The target was the RNA polymerase sigma-70 region 2 domain-containing protein from Eubacteriales.

Target sequence: MLAFYLSLIDSPEARTKFENIYYSYRSVMFHSANQVLHNAHDAEDIVADSFLAVINILDAIDSTDEDKHGI

Starting nanobody, numbered sequentially: QVQLVESGGGLVQPGGSLRLSCAASGSIFSVRFSGWYRQAPGKQRELVAHIRSSGSTNYADSVKGRFTISRDNAKNTVYLQMNSLKPEDTAVYYCNEMGIVSLEDLGDLPGFLVSWGQGTQVTVSS

Structure prediction before any mutation:
Amino acid sequence: MLAFYLSLIDSPEARTKFENIYYSYRSVMFHSANQVLHNAHDAEDIVADSFLAVINILDAIDSTDEDKHGI
Amino acid sequence: QVQLVESGGGLVQPGGSLRLSCAASGSIFSVRFSGWYRQAPGKQRELVAHIRSSGSTNYADSVKGRFTISRDNAKNTVYLQMNSLKPEDTAVYYCNEMGIVSLEDLGDLPGFLVSWGQGTQVTVSS
């Protein structure tokens, strides 16, 4: 999965940020979602949806510049 | 911090309808999943319906065809339309949301939050 996410990111700086986020949060995201869902497949879907949202956030920051701060 | 506030519960006759709302306030986050759960006295909390950020929905078998989950992102509100209500639907209904908090709320790193509402009572009785 990490290689797939990285393939969606063009900027080396954004790739490095994403890797740090991925390793820092993947296990916590899965555990938190699965405690609600009690379904590993559904929990993995939420984790995937969340990391795709992170990629969009990182792309928005890179494409707008350092002085603009979106969500 | 995200706060979820449920509303729309109450007493209704069998065959009736109710619409539950769950409004999110506080730090607004990018919602990845919204769901409704219910818990009847003496029973475990059970899934009623989910909606993903893609719009994909999933329902418990016991409510399919009668309940509809939807989300209005402009209002940060998720809804549960409950039709053809039965006494077996009597429970406390809880909303749940999971999502990404903006980078500004957590500095340079995004956060992942799981939030629950306080519950709203639905009673279906003659």

All structures and binding effects were computed, not measured.

The first variant changed the binder's serine 53 to alanine, in CDR2, and was predicted to be tolerated. Either side chain only grazed the target's Asp49, so the hydroxyl probably contributed little. The starting design remained the parent sequence.

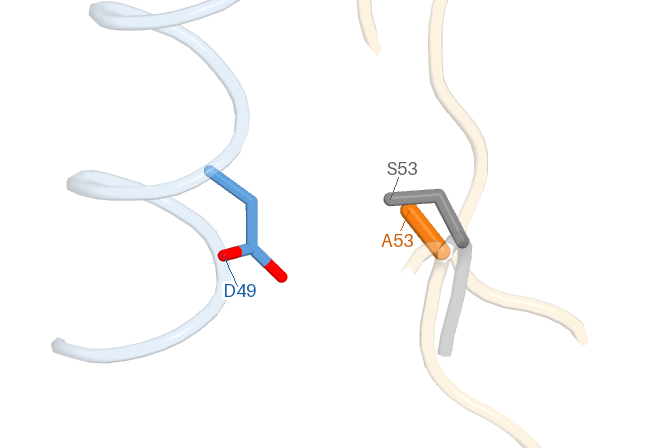
Serine 53 to alanine near the target's Asp49, with the old side chain gray, the new one orange and target residues blue. Only one of the repeated predictions is pictured each time, with dashes for its possible hydrogen bonds; the discussion ignores those that don't recur across predictions.

Changing isoleucine 100 to lysine, in CDR3, gave a predicted loss. The isoleucine had rested against the target's Met29 and Ser50, whereas the variant could not be placed reliably. A charge may be unwelcome on this largely nonpolar surface.

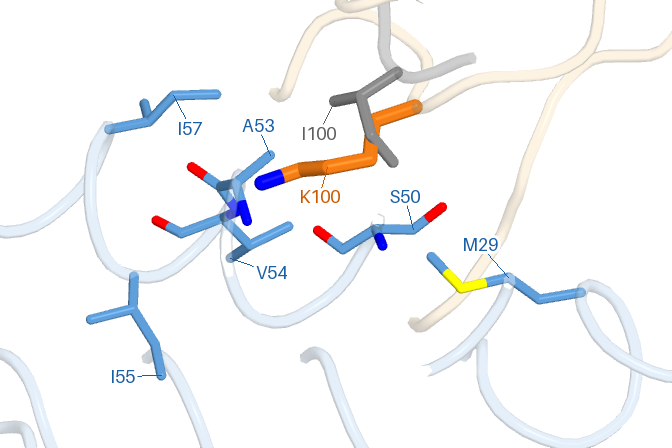
Isoleucine 100 to lysine, overlaid on the earlier pose, near the target's Met29, Ser50 and Val54.

With phenylalanine 33 to leucine, in CDR1, the nanobody was predicted to bind better. The ring had touched the target's Ile46, while leucine reached both Ile46 and Leu37, suggesting that a smaller, branched side chain fitted this aliphatic patch more comfortably. This became the parent sequence.

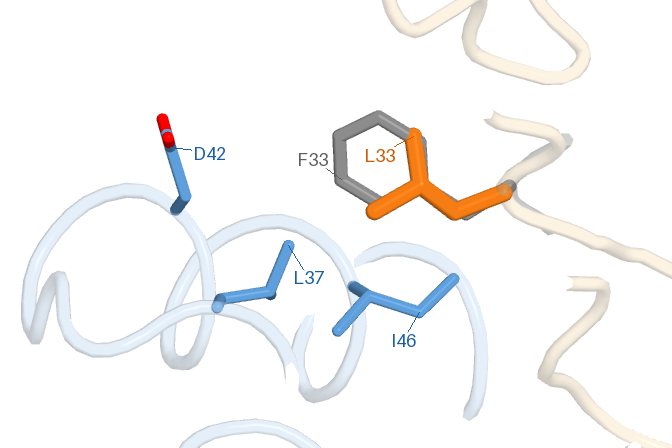
Phenylalanine 33 to leucine beside the target's Leu37, Asp42 and Ile46.

Leucine 33 to tyrosine, together with leucine 103 to serine in CDR3, produced a large predicted loss. Tyr33 kept the target's Ile46 but gave up Leu37, and Ser103 merely brushed Ile57, where the leucine had had no stable contact. The bulky, polar ring was a plausible cause, though the edits were not separated.

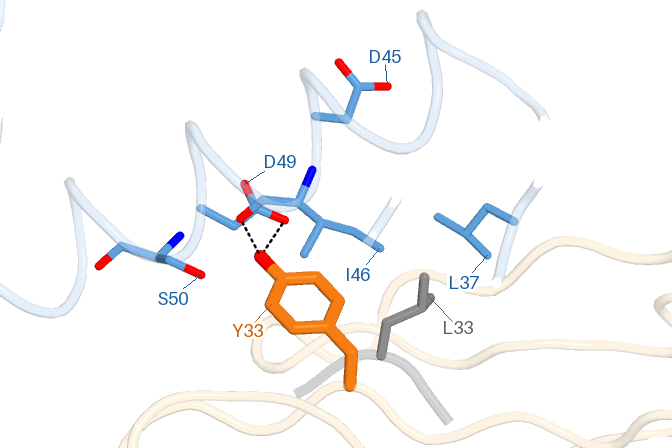
Leucine 33 to tyrosine near the target's Leu37 and Ile46.

Valine 31 to tyrosine, in CDR1, left predicted binding essentially unchanged. The tyrosine preserved packing against the target's Asp49 and Ala53 and added a hydrogen bond to Asp49. That bond may only have replaced one with water, and the parent sequence was kept.

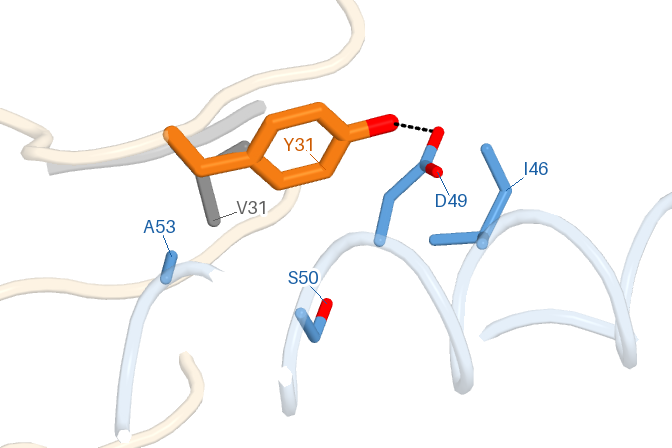
Valine 31 to tyrosine beside the target's Asp49 and Ala53.

A variant combining arginine 32 to tryptophan in CDR1 with arginine 52 to histidine in CDR2 was far less likely to bind, by the model. Arg32 had only skimmed the target's Ile46, but Arg52 had formed salt bridges with Asp45 and Asp49. No dependable pose emerged. Removing positive charge opposite an acidic surface may have been responsible, as may the tryptophan's bulk.

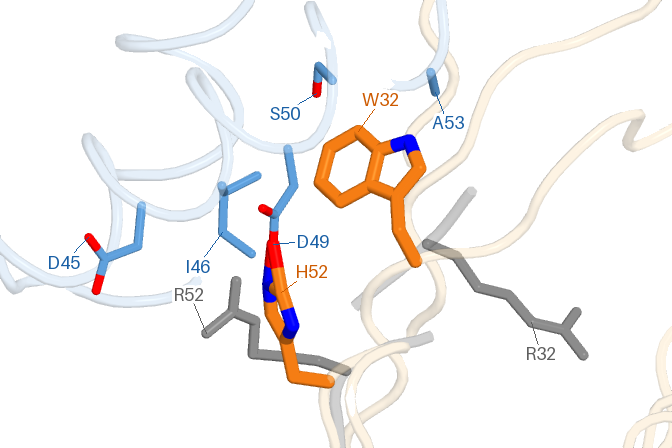
Arginine 32 to tryptophan and arginine 52 to histidine near the target's Asp45, Ile46 and Asp49.

Leucine 33 to glycine, paired with phenylalanine 112 to tryptophan in CDR3, was predicted to destabilize the complex. Glycine abandoned the target's Leu37 and Ile46. Phe112 had sat against the target's Met29, Ser32 and Ile46, whereas tryptophan lay on Tyr25 and Met29 and hydrogen-bonded to Ser32. The binder shifted, and its framework Trp116 left the target's Val36. New contacts elsewhere apparently did not compensate.

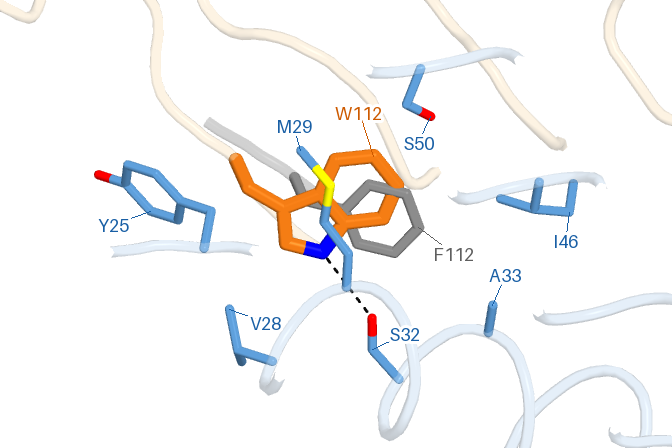
Phenylalanine 112 to tryptophan among the target's Tyr25, Met29, Ser32 and Ile46.

The nanobody was predicted to bind worse with leucine 33 to phenylalanine plus leucine 103 to isoleucine. This time the ring reached both Leu37 and Ile46 on the target, and position 103 stayed disengaged. The contacts did not explain the loss, although it agreed with the earlier preference for Leu33.

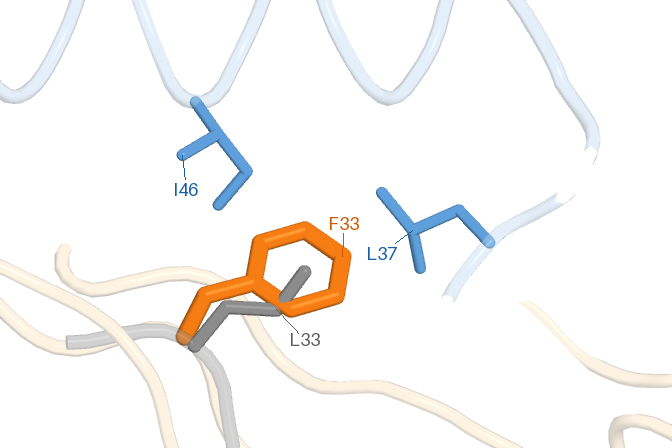
Leucine 33 to phenylalanine against the target's Leu37 and Ile46.

Isoleucine 100 to threonine, again with leucine 103 to isoleucine, was predicted to be damaging. Threonine retained the contact with the target's Ser50, and Ile103 made no lasting contact. Added polarity at position 100 could have been costly, but an effect of Ile103 could not be excluded.

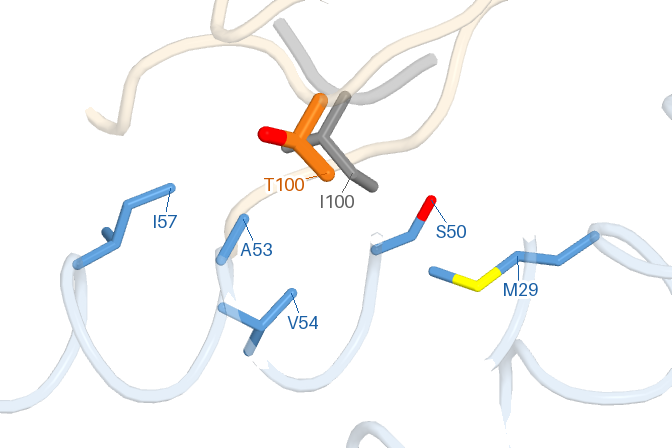
Isoleucine 100 to threonine near the target's Met29, Ser50 and Val54.

Valine 114 to leucine, in CDR3, was neutral in the prediction. The longer side chain extended from the target's Ser32 to Val36, but the binder's Met98 lost the target's Leu37 and Phe112 lost Ile46. Packing seemed to have been redistributed, and the edit was not retained.

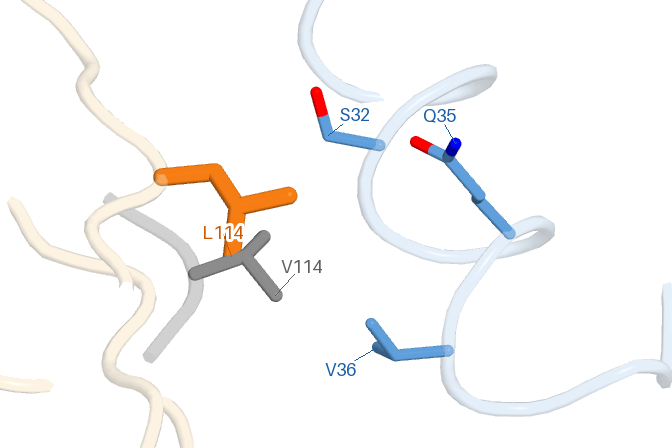
Valine 114 to leucine by the target's Ser32, Gln35 and Val36.

Arginine 52 to lysine, with proline 110 to valine in CDR3, brought a predicted gain. Lysine kept the salt bridge to the target's Asp45, lost that to Asp49 and leaned on Ile46. Where proline had hardly reached the target's Tyr25, valine nestled against Ile21 and Val54. Better hydrophobic coverage with the charge preserved was a reasonable explanation, though neither edit was tested alone. Both entered the parent sequence.

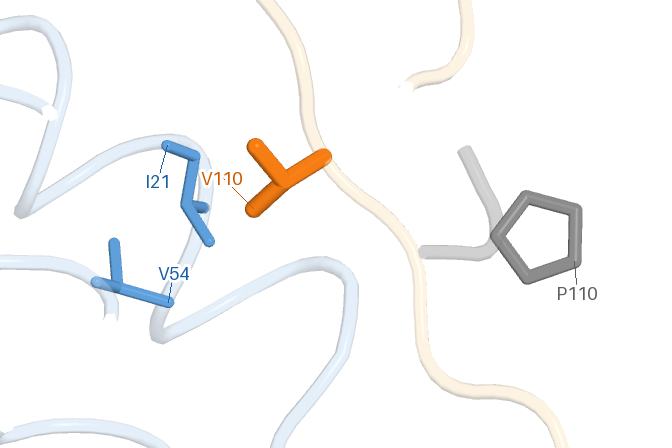
Proline 110 to valine near the target's Ile21 and Val54, with the old binder overlaid on the new pose.

Isoleucine 100 to proline made binding less likely, by the model. Isoleucine now spanned the target's Ser50, Val54 and Ile57, and proline held only Ser50. The binder's Arg32 also lost its salt bridge to the target's Asp49 and its neighboring packing. The shorter ring probably left nonpolar surface uncovered.

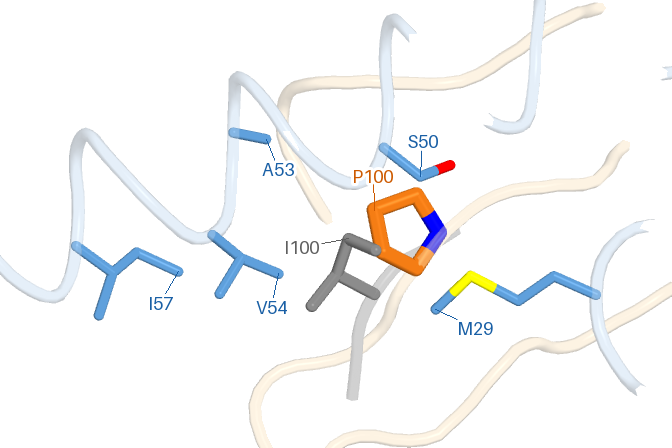
Isoleucine 100 to proline near the target's Ser50, Val54 and Ile57.

Isoleucine 100 to proline combined with serine 102 to leucine, also in CDR3, was predicted to be advantageous. Proline again held only the target's Ser50, but Leu102 lightly touched Ala53, Val54 and Ile57, which the serine had not engaged. The pose moved, and although the binder's Arg32 again lost its contacts, His50 hydrogen-bonded to the target's Asp42 and Lys52 paired with Asp49. Since proline alone was a predicted loss, Leu102 made the difference in this background, perhaps by partly covering the vacated surface. The pair was carried forward.

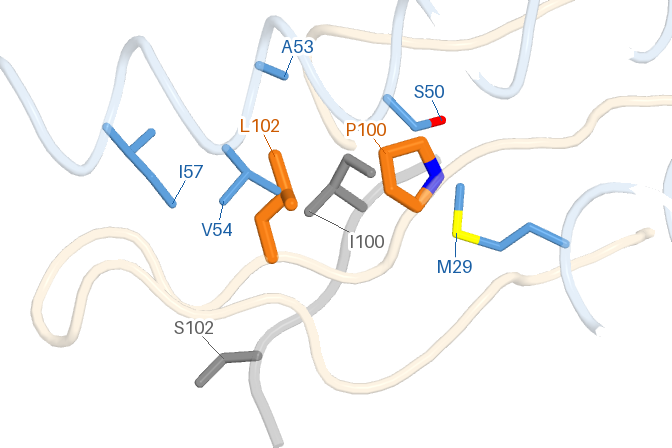
Isoleucine 100 to proline and serine 102 to leucine near the target's Ser50, Ala53, Val54 and Ile57.

A predicted loss followed from proline 100 to tyrosine with phenylalanine 112 to tyrosine. Tyr100 added the target's Ala53 and Val54, but Tyr112 kept only Met29 and Ser32, releasing Ala33 and Ile46. The binder's Arg32 regained the target's Asp49, while the His50 hydrogen bond and the Lys52 bridge to Asp49 disappeared. Either ring could have disturbed the fit.

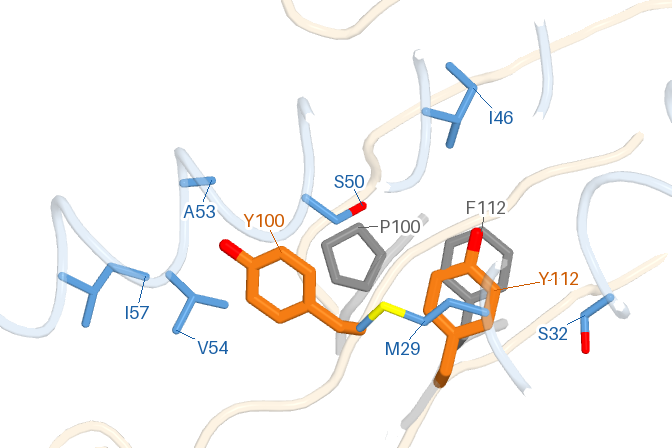
Proline 100 to tyrosine and phenylalanine 112 to tyrosine near the target's Met29, Ser32, Ser50 and Val54.

Leucine 33 to arginine with phenylalanine 112 to leucine was predicted to destabilize the complex severely. Arginine only glanced off the target's Leu37, Asp42 and Ile46, and Leu112 held Met29 and Ala33 but not Ser32 or Ile46. Polar links to the target's Asp42 and Asp49 went too. Weakening both hydrophobic supports around Ile46 at once was the likely trouble.

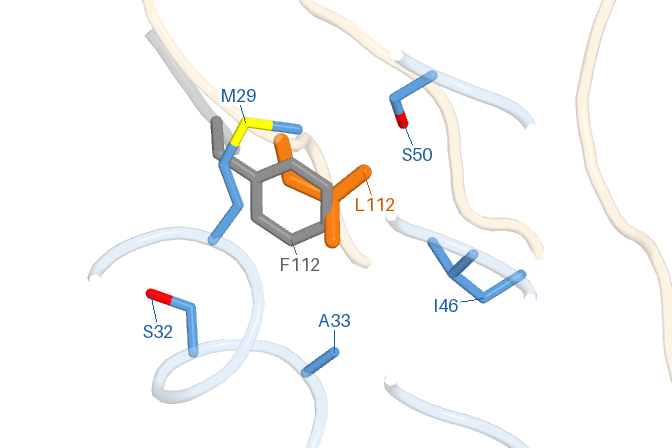
Phenylalanine 112 to leucine among the target's Met29, Ser32, Ala33 and Ile46.

On its own, phenylalanine 112 to serine was predicted to bind far worse. The ring had covered the target's Met29, Ser32, Ala33 and Ile46, and without it the model found no convincing arrangement. This suggested that Phe112 was an anchor that a small, polar residue could not replace.

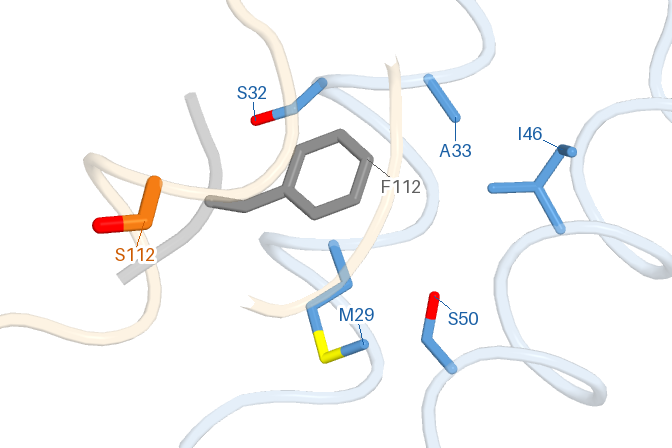
Phenylalanine 112 to serine near the target's Met29, Ser32, Ala33 and Ile46.

Valine 31 to threonine, alongside aspartate 108 to phenylalanine in CDR3, was predicted to be damaging. Threonine matched valine's contacts with the target's Asp49 and Ala53. Asp108 had lain against the target's Lys17, whereas phenylalanine scarcely met Lys17 and Ile57, and the hydrogen bond from the binder's Leu106 backbone to Lys17 was lost. An acidic neighbor may have helped hold that lysine, though Thr31 could also have contributed.

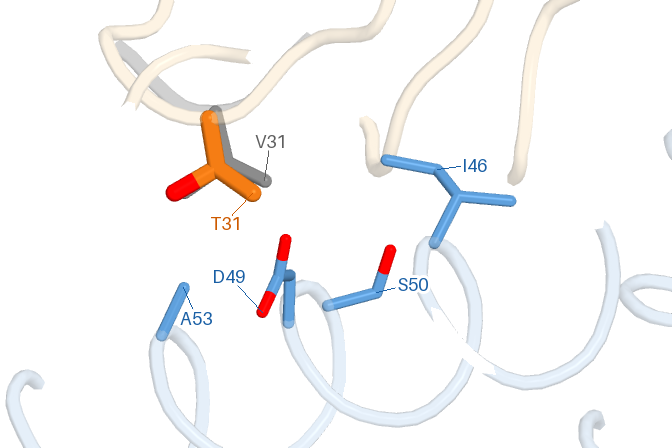
Valine 31 to threonine beside the target's Asp49 and Ala53.

The best design overall carried Leu33, Lys52, Pro100, Leu102 and Val110. It had a confidently modelled interface and was predicted to bind far better than the starting nanobody.

Final sequence: QVQLVESGGGLVQPGGSLRLSCAASGSIFSVRLSGWYRQAPGKQRELVAHIKSSGSTNYADSVKGRFTISRDNAKNTVYLQMNSLKPEDTAVYYCNEMGPVLLEDLGDLVGFLVSWGQGTQVTVSS

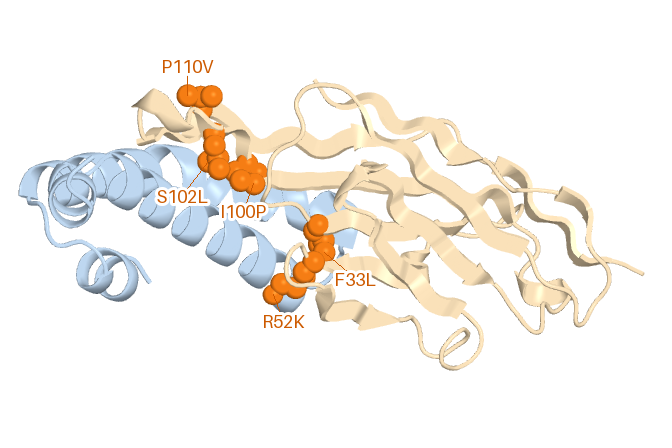
The final complex, with the target pale blue, the binder pale orange and side chains that differ from the start as orange spheres.

The predictions favored broad nonpolar coverage of the target's helices. On the binder, that meant phenylalanine at 112 over the target's Met29, Ala33 and Ile46, and leucine at 33 over Leu37 and Ile46. The binder's Met98, Tyr37 and Trp116, never varied, surrounded the target's Val36, while Leu109 covered Ile21, Tyr25, Met29 and Val54. Position 100 suited isoleucine, or proline when accompanied by Leu102, and Val110 was favored together with Lys52.

Around that core, the model favored complementary polar groups on the binder: a positive charge at 52 facing the target's Asp45 and Asp49, His50 by Asp42, and Asp108 by Lys17. It argued against a small polar residue at 112, lysine at 100 and a return to phenylalanine at 33, and more tentatively against any other replacement tried at 33 or 112. Extra contacts from positions 31 and 114 brought no predicted benefit.